The target is chaperone modulatory protein CbpM from Betaproteobacteria.

Target sequence: MSEHEIKTQFTLEELARLCAVEQEWVVHHVEEGLLIAAAGEPRFTVTTLVRARRIRQIERDYDAVPELAALVADLLEELDARRSHSR

Starting nanobody binder, numbered sequentially along the chain: QVQLVESGGGSVQAGGSLRLSCAASGSISGFITLAWFRQAPGKGREGVAVIRLLTGEYDAVKGRFTISQDNAKNTLYLQMNSLKPEDTAMYYCAARGSGGRILRRYGGPGSYYWGQGTQVTVSS

Backbone model:
Amino acid sequence: MSEHEIKTQFTLEELARLCAVEQEWVVHHVEEGLLIAAAGEPRFTVTTLVRARRIRQIERDYDAVPELAALVADLLEELDARRSHSR
Amino acid sequence: QVQLVESGGGSVQAGGSLRLSCAASGSISGFITLAWFRQAPGKGREGVAVIRLLTGEYDAVKGRFTISQDNAKNTLYLQMNSLKPEDTAMYYCAARGSGGRILRRYGGPGSYYWGQGTQVTVSS
């Protein structure tokens, strides 16, 4: 698939919808430092979408507090990054 | 890193007005919160007005104060009307980015960036 056809930026409304959460959930997680809002509009990237879905899933599946879910998301992202660099 | 510089402070008689400005060295469009705080001698720093950029909410704790921004000029404003002696304080502009990762939250971005402050003195 061509990269110029891939949606890479999302509004608050779109991110919340794609994560099946309320917009307030997203706002709370950004304000707590658990998600990133990028400069410019739209404020959210595909990286944030992937992370937000991971956090939501961990919160729901394990009844985790947001900080713990975000820590697990951090660790998963670190593992993904090491896989790109291992050789 | 962003540097914030306040200006517009000074001495004014009660009932007067002042407009504070805060210039940023970088774009403020990437932040999630823009705010003014103040600190009177012997007191803690308290919030005065805030812009929550994700929701578009503008709020001020006093009806006499109005927060605004000019994103094209990277500038935050506080309009203060009907000033009272109790408004005497050092006023600070502040901006908050998003942190994004919990490990970095303890020592990384997501905290407020602070200006040096500008003194406002209201005489009776």
């Amino acid at each position: 698939m061509s990269e110029h056809e891939i949606k890479t930026q999302f509004t608050l409304e779109e991110l919340a919808r794609l994560c099946a959460v309320e917009q307030e959930w997203v706002v709370h997680h950004v304000e707590e430092g658990l998600l990133i809002a990028a400069a410019g509009e739209p404020r959210f990237t595909v990286t944030t979408l992937v992370r937000a879905r991971r956090i939501r899933q961990i919160e729901r599946d394990y009844d985790a507090v947001p900080e713990l879910a975000a820590l697990v998301a951090d660790l998963l992202e670190e593992l993904d990054a090491r896989r790109s660099h291992s050789r | 890193q962003v540097q914030l510089v306040e200006s517009g402070g000074g001495s004014v008689q009660a009932g007067g007005s002042l407009r504070l400005s805060c210039a940023a060295s970088g774009s403020i469009s990437g932040f999630i919160t823009l705010a003014w705080f103040r600190q009177a001698p012997g007191k803690g720093r308290e919030g005065v007005a805030v812009i929550r950029l994700l929701t578009g909410e503008y709020d001020a704790v006093k009806g006499r104060f109005t927060i605004s921004q000019d994103n094209a000029k990277n500038t935050l404003y506080l309009q203060m009307n009907s000033l009272k002696p109790e408004d005497t304080a050092m006023y600070y502009c502040a901006a908050r980015g998003s942190g994004g990762r919990i490990l970095r939250r303890y020592g990384g971005p997501g905290s407020y960036y602070w200006g040096q402050g500008t003194q406002v003195t209201v005489s009776s």

All structures and binding effects here are computed rather than measured, and may be mistaken.

Trial 1 changes the binder's F to R at position 31 (CDR1) and I to Y at position 102 (CDR3). The F31 backbone hydrogen-bonds to target R43, while I102 packs against target L34, E67, A70 and L71 and bonds to D74 through its backbone. The variant scores far below the parent sequence, here the starting design. It has no reliable pose; charge repulsion near target R43 or crowding by the tyrosine could be responsible.

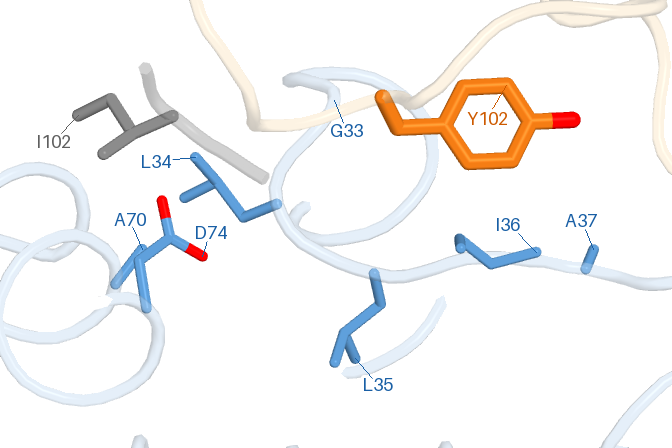
I to Y at position 102, overlaid on the parent pose near target L34, A70 and D74, with the old side chain gray, the new one orange and target residues blue. Dashes in these pictures mark polar contacts in a single prediction; only those that persist from model to model count as bonds in the text.

Trial 2 substitutes R to Q at position 96 and S to G at position 98, both in CDR3. R96 lies against target E31 and hydrogen-bonds to its backbone; S98 contacts target I36 and bonds to the A37 backbone. The result is a predicted loss. Placement becomes uncertain, perhaps because glutamine has less reach and glycine has no hydroxyl to offer.

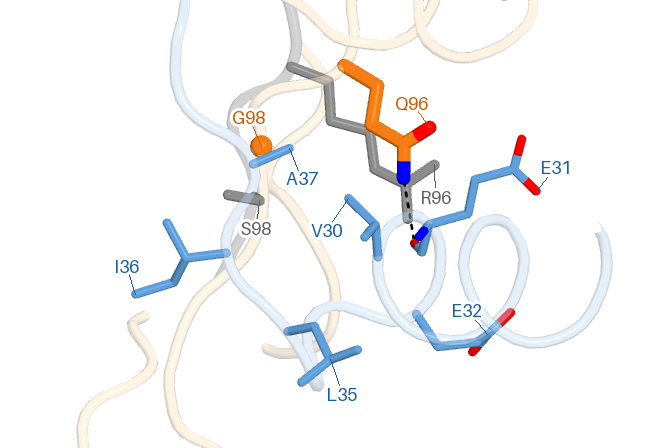
R to Q at position 96 and S to G at position 98, near target E31, I36 and A37.

Trial 3 pairs I to F at position 32 with I to V at position 102. Binder I32, in CDR1, rests on target V30 and E31, and I102 sits against the patch around target L34 and L71. The pair is computed to be unfavorable. No dependable pose emerges, and although both residues stay hydrophobic, either change in size might spoil the fit.

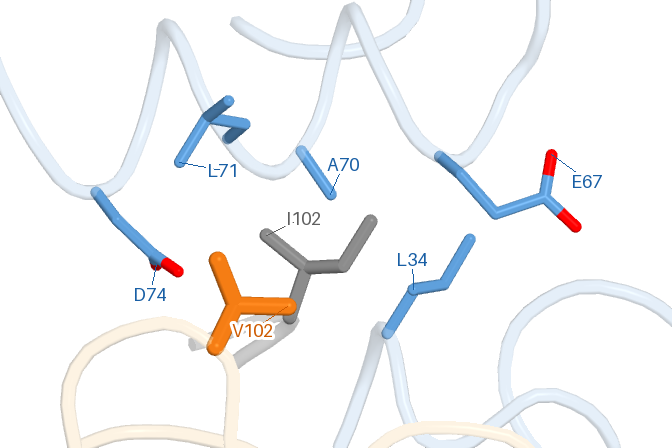
I to V at position 102, near target L34, A70 and L71.

Trial 4 makes I to K at position 32 and L to E at position 53 (CDR2). I32 covers target V30 and E31, whereas L53 only grazes target R43. These substitutions are predicted to diminish binding greatly. The binder cannot be placed with confidence. Each new charge has an opposite charge nearby on the target, but this may not repay the loss of nonpolar packing.

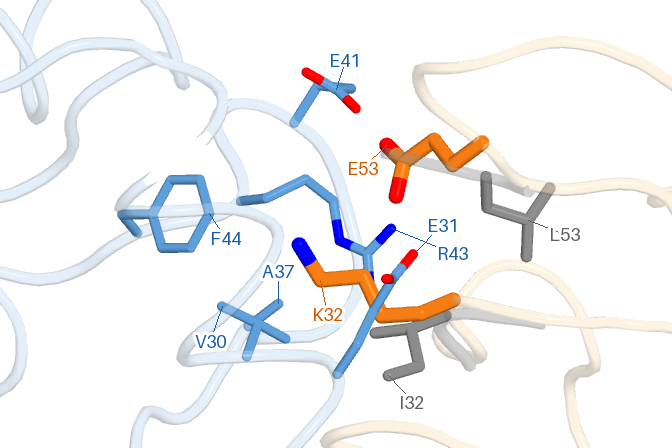
I to K at position 32 and L to E at position 53, overlaid on the parent pose near target V30, E31 and R43.

Trial 5 tests R to S at position 101. This CDR3 arginine contacts target D74 and forms a salt bridge with E77, but also lies near the positive target R51. The variant scores level with the parent sequence and is not kept. Serine makes no lasting contact, so the arginine's attraction and repulsion may roughly cancel.

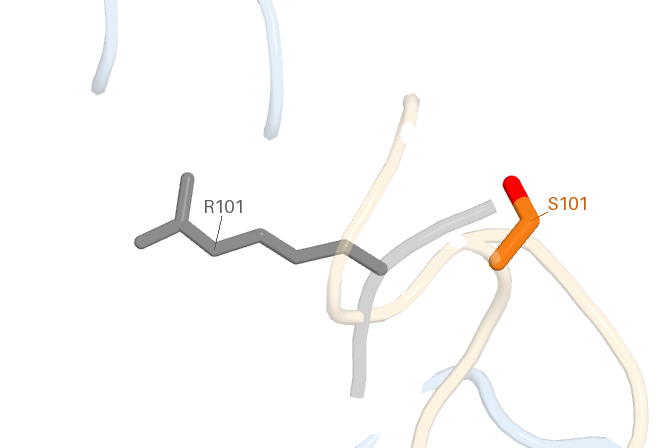
R to S at position 101, with the parent binder overlaid on the new pose.

Trial 6 introduces T to L at position 55, where the CDR2 threonine touches V27 on a target helix. This brings a predicted gain, and the variant becomes the parent sequence. L55 still packs on V27, which a longer, fully nonpolar side chain probably covers better. Elsewhere, binder R52 adds a salt bridge to target E24, while binder L103 loses its packing on target L71.

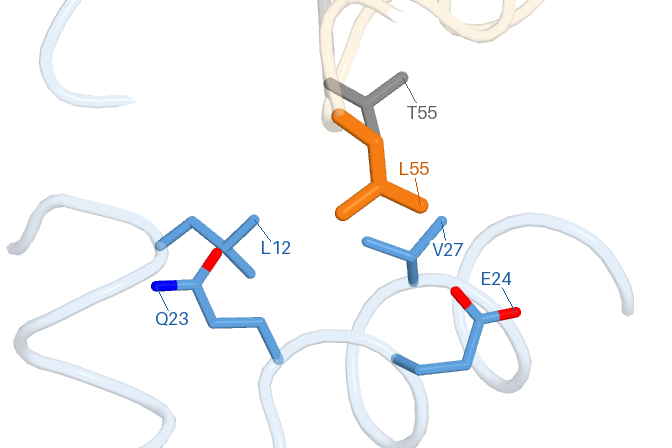
T to L at position 55, near target Q23, E24 and V27.

Trial 7 combines S to D at position 29 (CDR1) with G to R at position 107 (CDR3). S29 only brushes target R43, and G107 has no stable contact. The variant scores above the parent sequence, and both substitutions are carried forward. D29 settles against A39 in a target loop and hydrogen-bonds to the G40 backbone, while R107 makes no persistent contact and binder I102 leaves target L34. The new bond is a plausible cause, though neither substitution is tested alone.

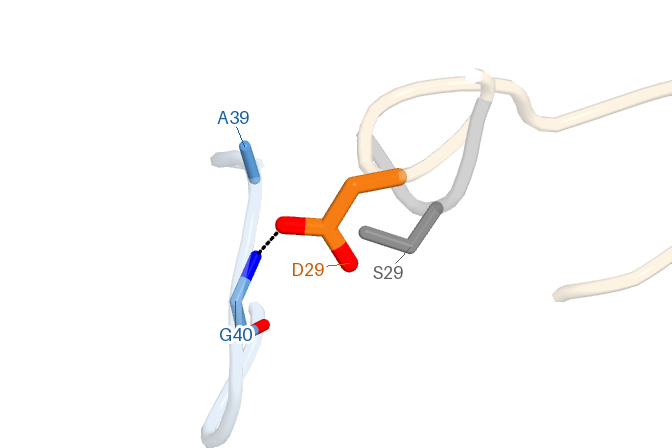
S to D at position 29, beside target A39 and G40.

Trial 8 changes R to Y at position 52 and L to I at position 55, both in CDR2. R52 forms salt bridges with target E24 and E31, and L55 lies on target V27. A large predicted loss follows. The pose is unresolved. Tyrosine cannot replace the charge pairing, and isoleucine's branching close to the backbone may add to the cost.

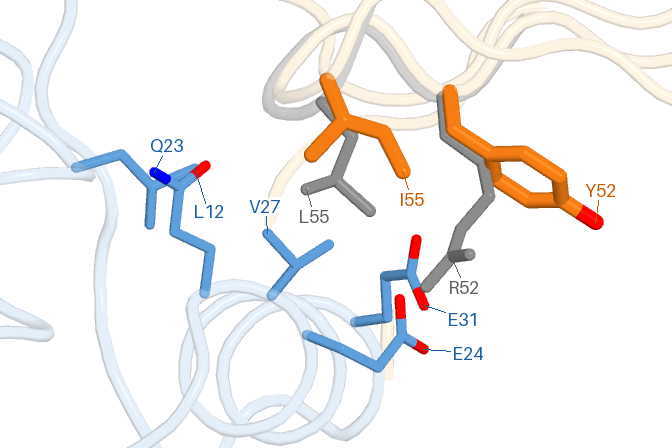
R to Y at position 52 and L to I at position 55, overlaid on the parent pose near target E24, V27 and E31.

Trial 9 substitutes D to Y at position 29 and R to N at position 105 (CDR3). D29 engages target A39 and G40, while R105 skims the acidic target residues D74, E77 and E78. The combination is computed to be strongly unfavorable. Y29 trades the aspartate's contacts for a backbone hydrogen bond to target R43, N105 holds no contact, and binder L103 now packs on target D74. The lost G40 bond and weaker attraction to the acidic patch could both contribute.

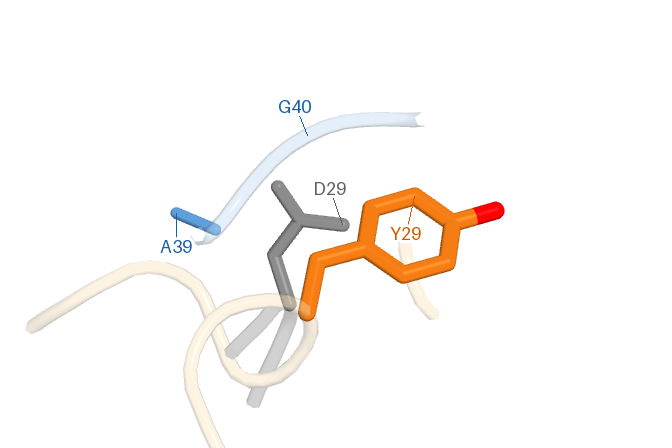
D to Y at position 29, near target A39 and G40.

Trial 10 makes S to T at position 98 and L to R at position 103 (CDR3). S98 bonds to the target A37 backbone, and L103 lightly touches target L71, D74 and L75. This variant scores far below the parent sequence. T98 only skims target V30, I36 and A37, and R103 finds no stable partner. Binder D29, G30 and F31 also lose their hydrogen bonds to target G40 and R43, suggesting that one or both substitutions disturb how CDR1 seats.

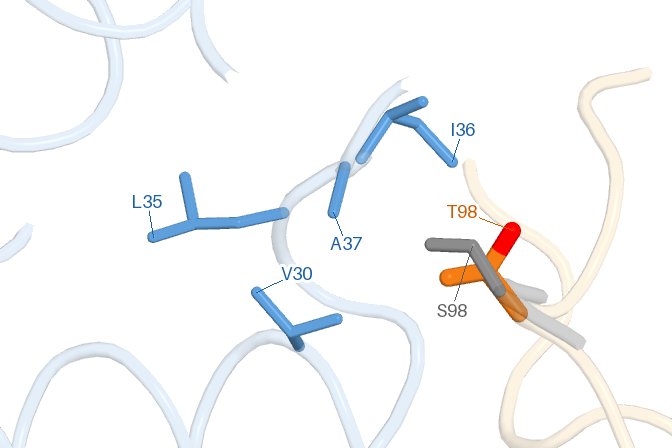
S to T at position 98, near target V30, I36 and A37.

Trial 11 joins L to I at position 54 (CDR2) with Y to N at position 106 (CDR3). L54 nestles among target V27, V30, A37, R43 and F44, while Y106 lies on target L34, L35, I36 and R51. The pair is predicted to diminish binding sharply. No convincing pose remains. The largely nonpolar pocket may need leucine's shape, though the loss of the aromatic ring is not separated from it here.

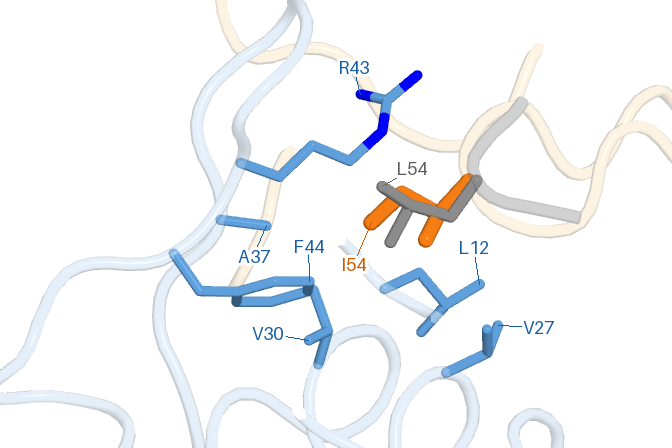
L to I at position 54, among target V27, V30, A37, R43 and F44.

Trial 12 takes R to Y at position 52 together with P to G at position 109 (CDR3). R52 bridges target E24 and E31, and P109 rests on target E32. The predicted loss is large, and the binder's placement is uncertain. Sharing this outcome with trial 8 points to the missing salt bridges, although glycine could also loosen CDR3.

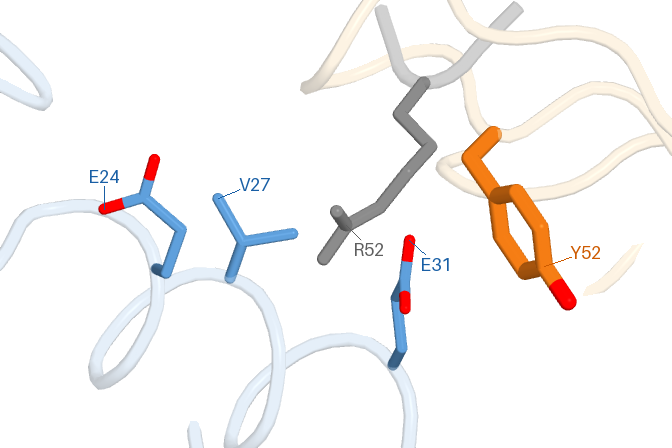
R to Y at position 52, near target E24, V27 and E31.

Trial 13 tests I to L at position 32, where isoleucine packs against target V30 and E31. The substitution is computed to be highly unfavorable, and it leaves no trustworthy pose. Because these side chains share size and hydrophobicity, the site appears sensitive to shape itself.

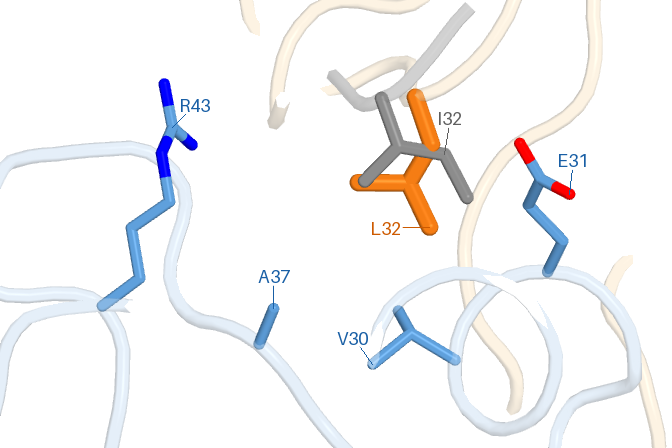
I to L at position 32, near target V30 and E31.

Trial 14 changes Y to T at position 106, where the ring lies across target L34, L35, I36 and R51. Predicted binding is essentially unchanged, and the parent sequence stays. T106 has no lasting contact; binder L103 gains packing on target D74, and D29 loses its bond to target G40. The ring thus seems dispensable, which casts more suspicion on position 54 in trial 11.

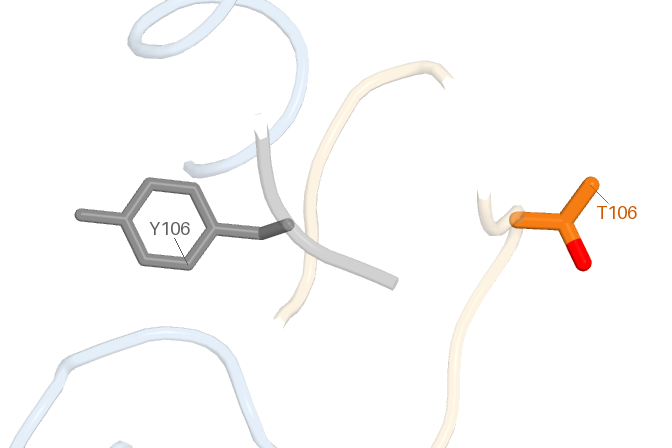
Y to T at position 106, with the parent binder overlaid on the new pose.

Trial 15 combines F to L at position 31 with G to R at position 108 (CDR3). F31 bonds to target R43 through its backbone, and G108 grazes target E32 and G33. The pair is predicted to boost binding and enters the parent sequence. Both new residues keep the same contacts, so these do not explain the gain. Elsewhere, binder D29 now bonds to target G40 backbone to backbone, and binder R107 forms a salt bridge with target D74 despite nearing target R51. The benefit may therefore be indirect.

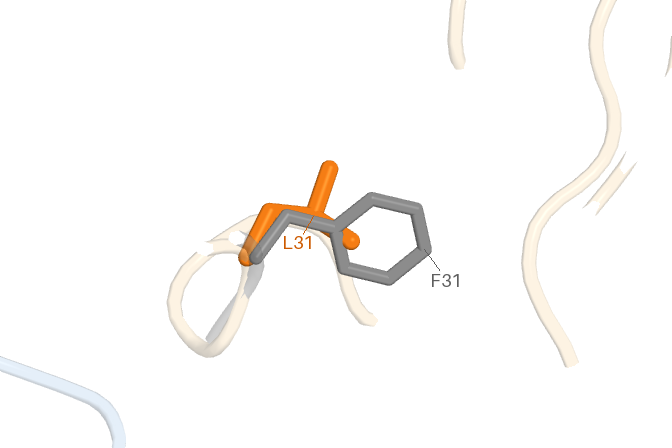
F to L at position 31 of the binder.

Trial 16 substitutes L to W at position 31 and I to P at position 32. The L31 backbone bonds to target R43, and I32 sits on target V30 and E31. The variant scores below the parent sequence. P32 keeps that packing, but W31 has no stable contact and the pose shifts. Binder D29 and G30 lose their backbone bonds, and L54 leaves target A37. New contacts, from binder L53 to target R43 and binder R96 to target E31 and E32, apparently do not compensate for the disturbed CDR1.

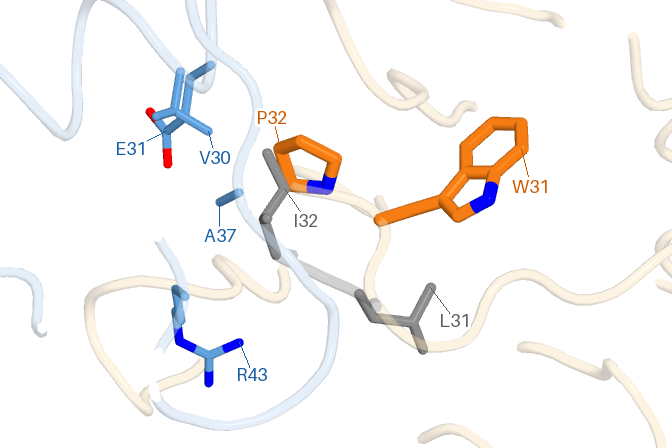
L to W at position 31 and I to P at position 32, near target V30, E31 and R43.

The best design is that of trial 15, which scores far above the start and has a confidently predicted interface. It carries S to D at position 29, F to L at position 31, T to L at position 55, and G to R at positions 107 and 108.

Final sequence: QVQLVESGGGSVQAGGSLRLSCAASGSIDGLITLAWFRQAPGKGREGVAVIRLLLGEYDAVKGRFTISQDNAKNTLYLQMNSLKPEDTAMYYCAARGSGGRILRRYRRPGSYYWGQGTQVTVSS

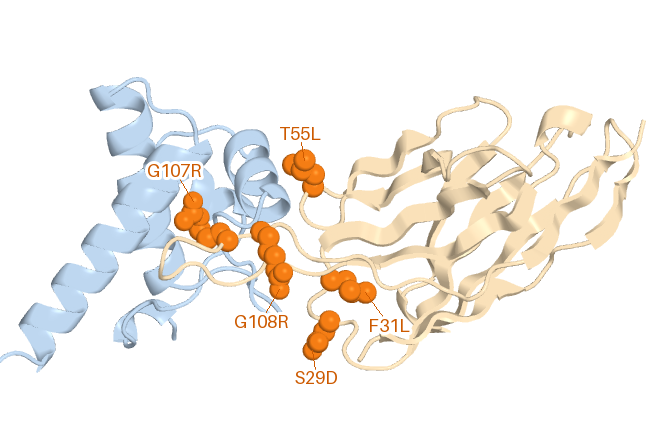
The whole final complex, with the target pale blue, the binder pale orange and side chains that differ from the start as orange spheres.

The predictions favor a binder that covers the target's nonpolar surface around V27 and V30 with precisely shaped aliphatic side chains: isoleucine at position 32 and leucine at positions 54 and 55. Around these, they favor arginine at position 52 facing target E24 and E31, and at position 107 facing target D74. The target's loop is held by backbone hydrogen bonds from binder D29, G30 and L31 to target G40 and R43, and by a small serine at position 98 bonding to target A37. Binder R96 and P109 complete the contact at target E31 and E32. Positions 101 and 106 tolerate small polar residues. The predictions argue against even a conservative swap at position 32 and, less firmly because the substitutions come in pairs, against removing the charge at position 52, reshaping positions 54 or 98, or disturbing the CDR1 backbone bonds.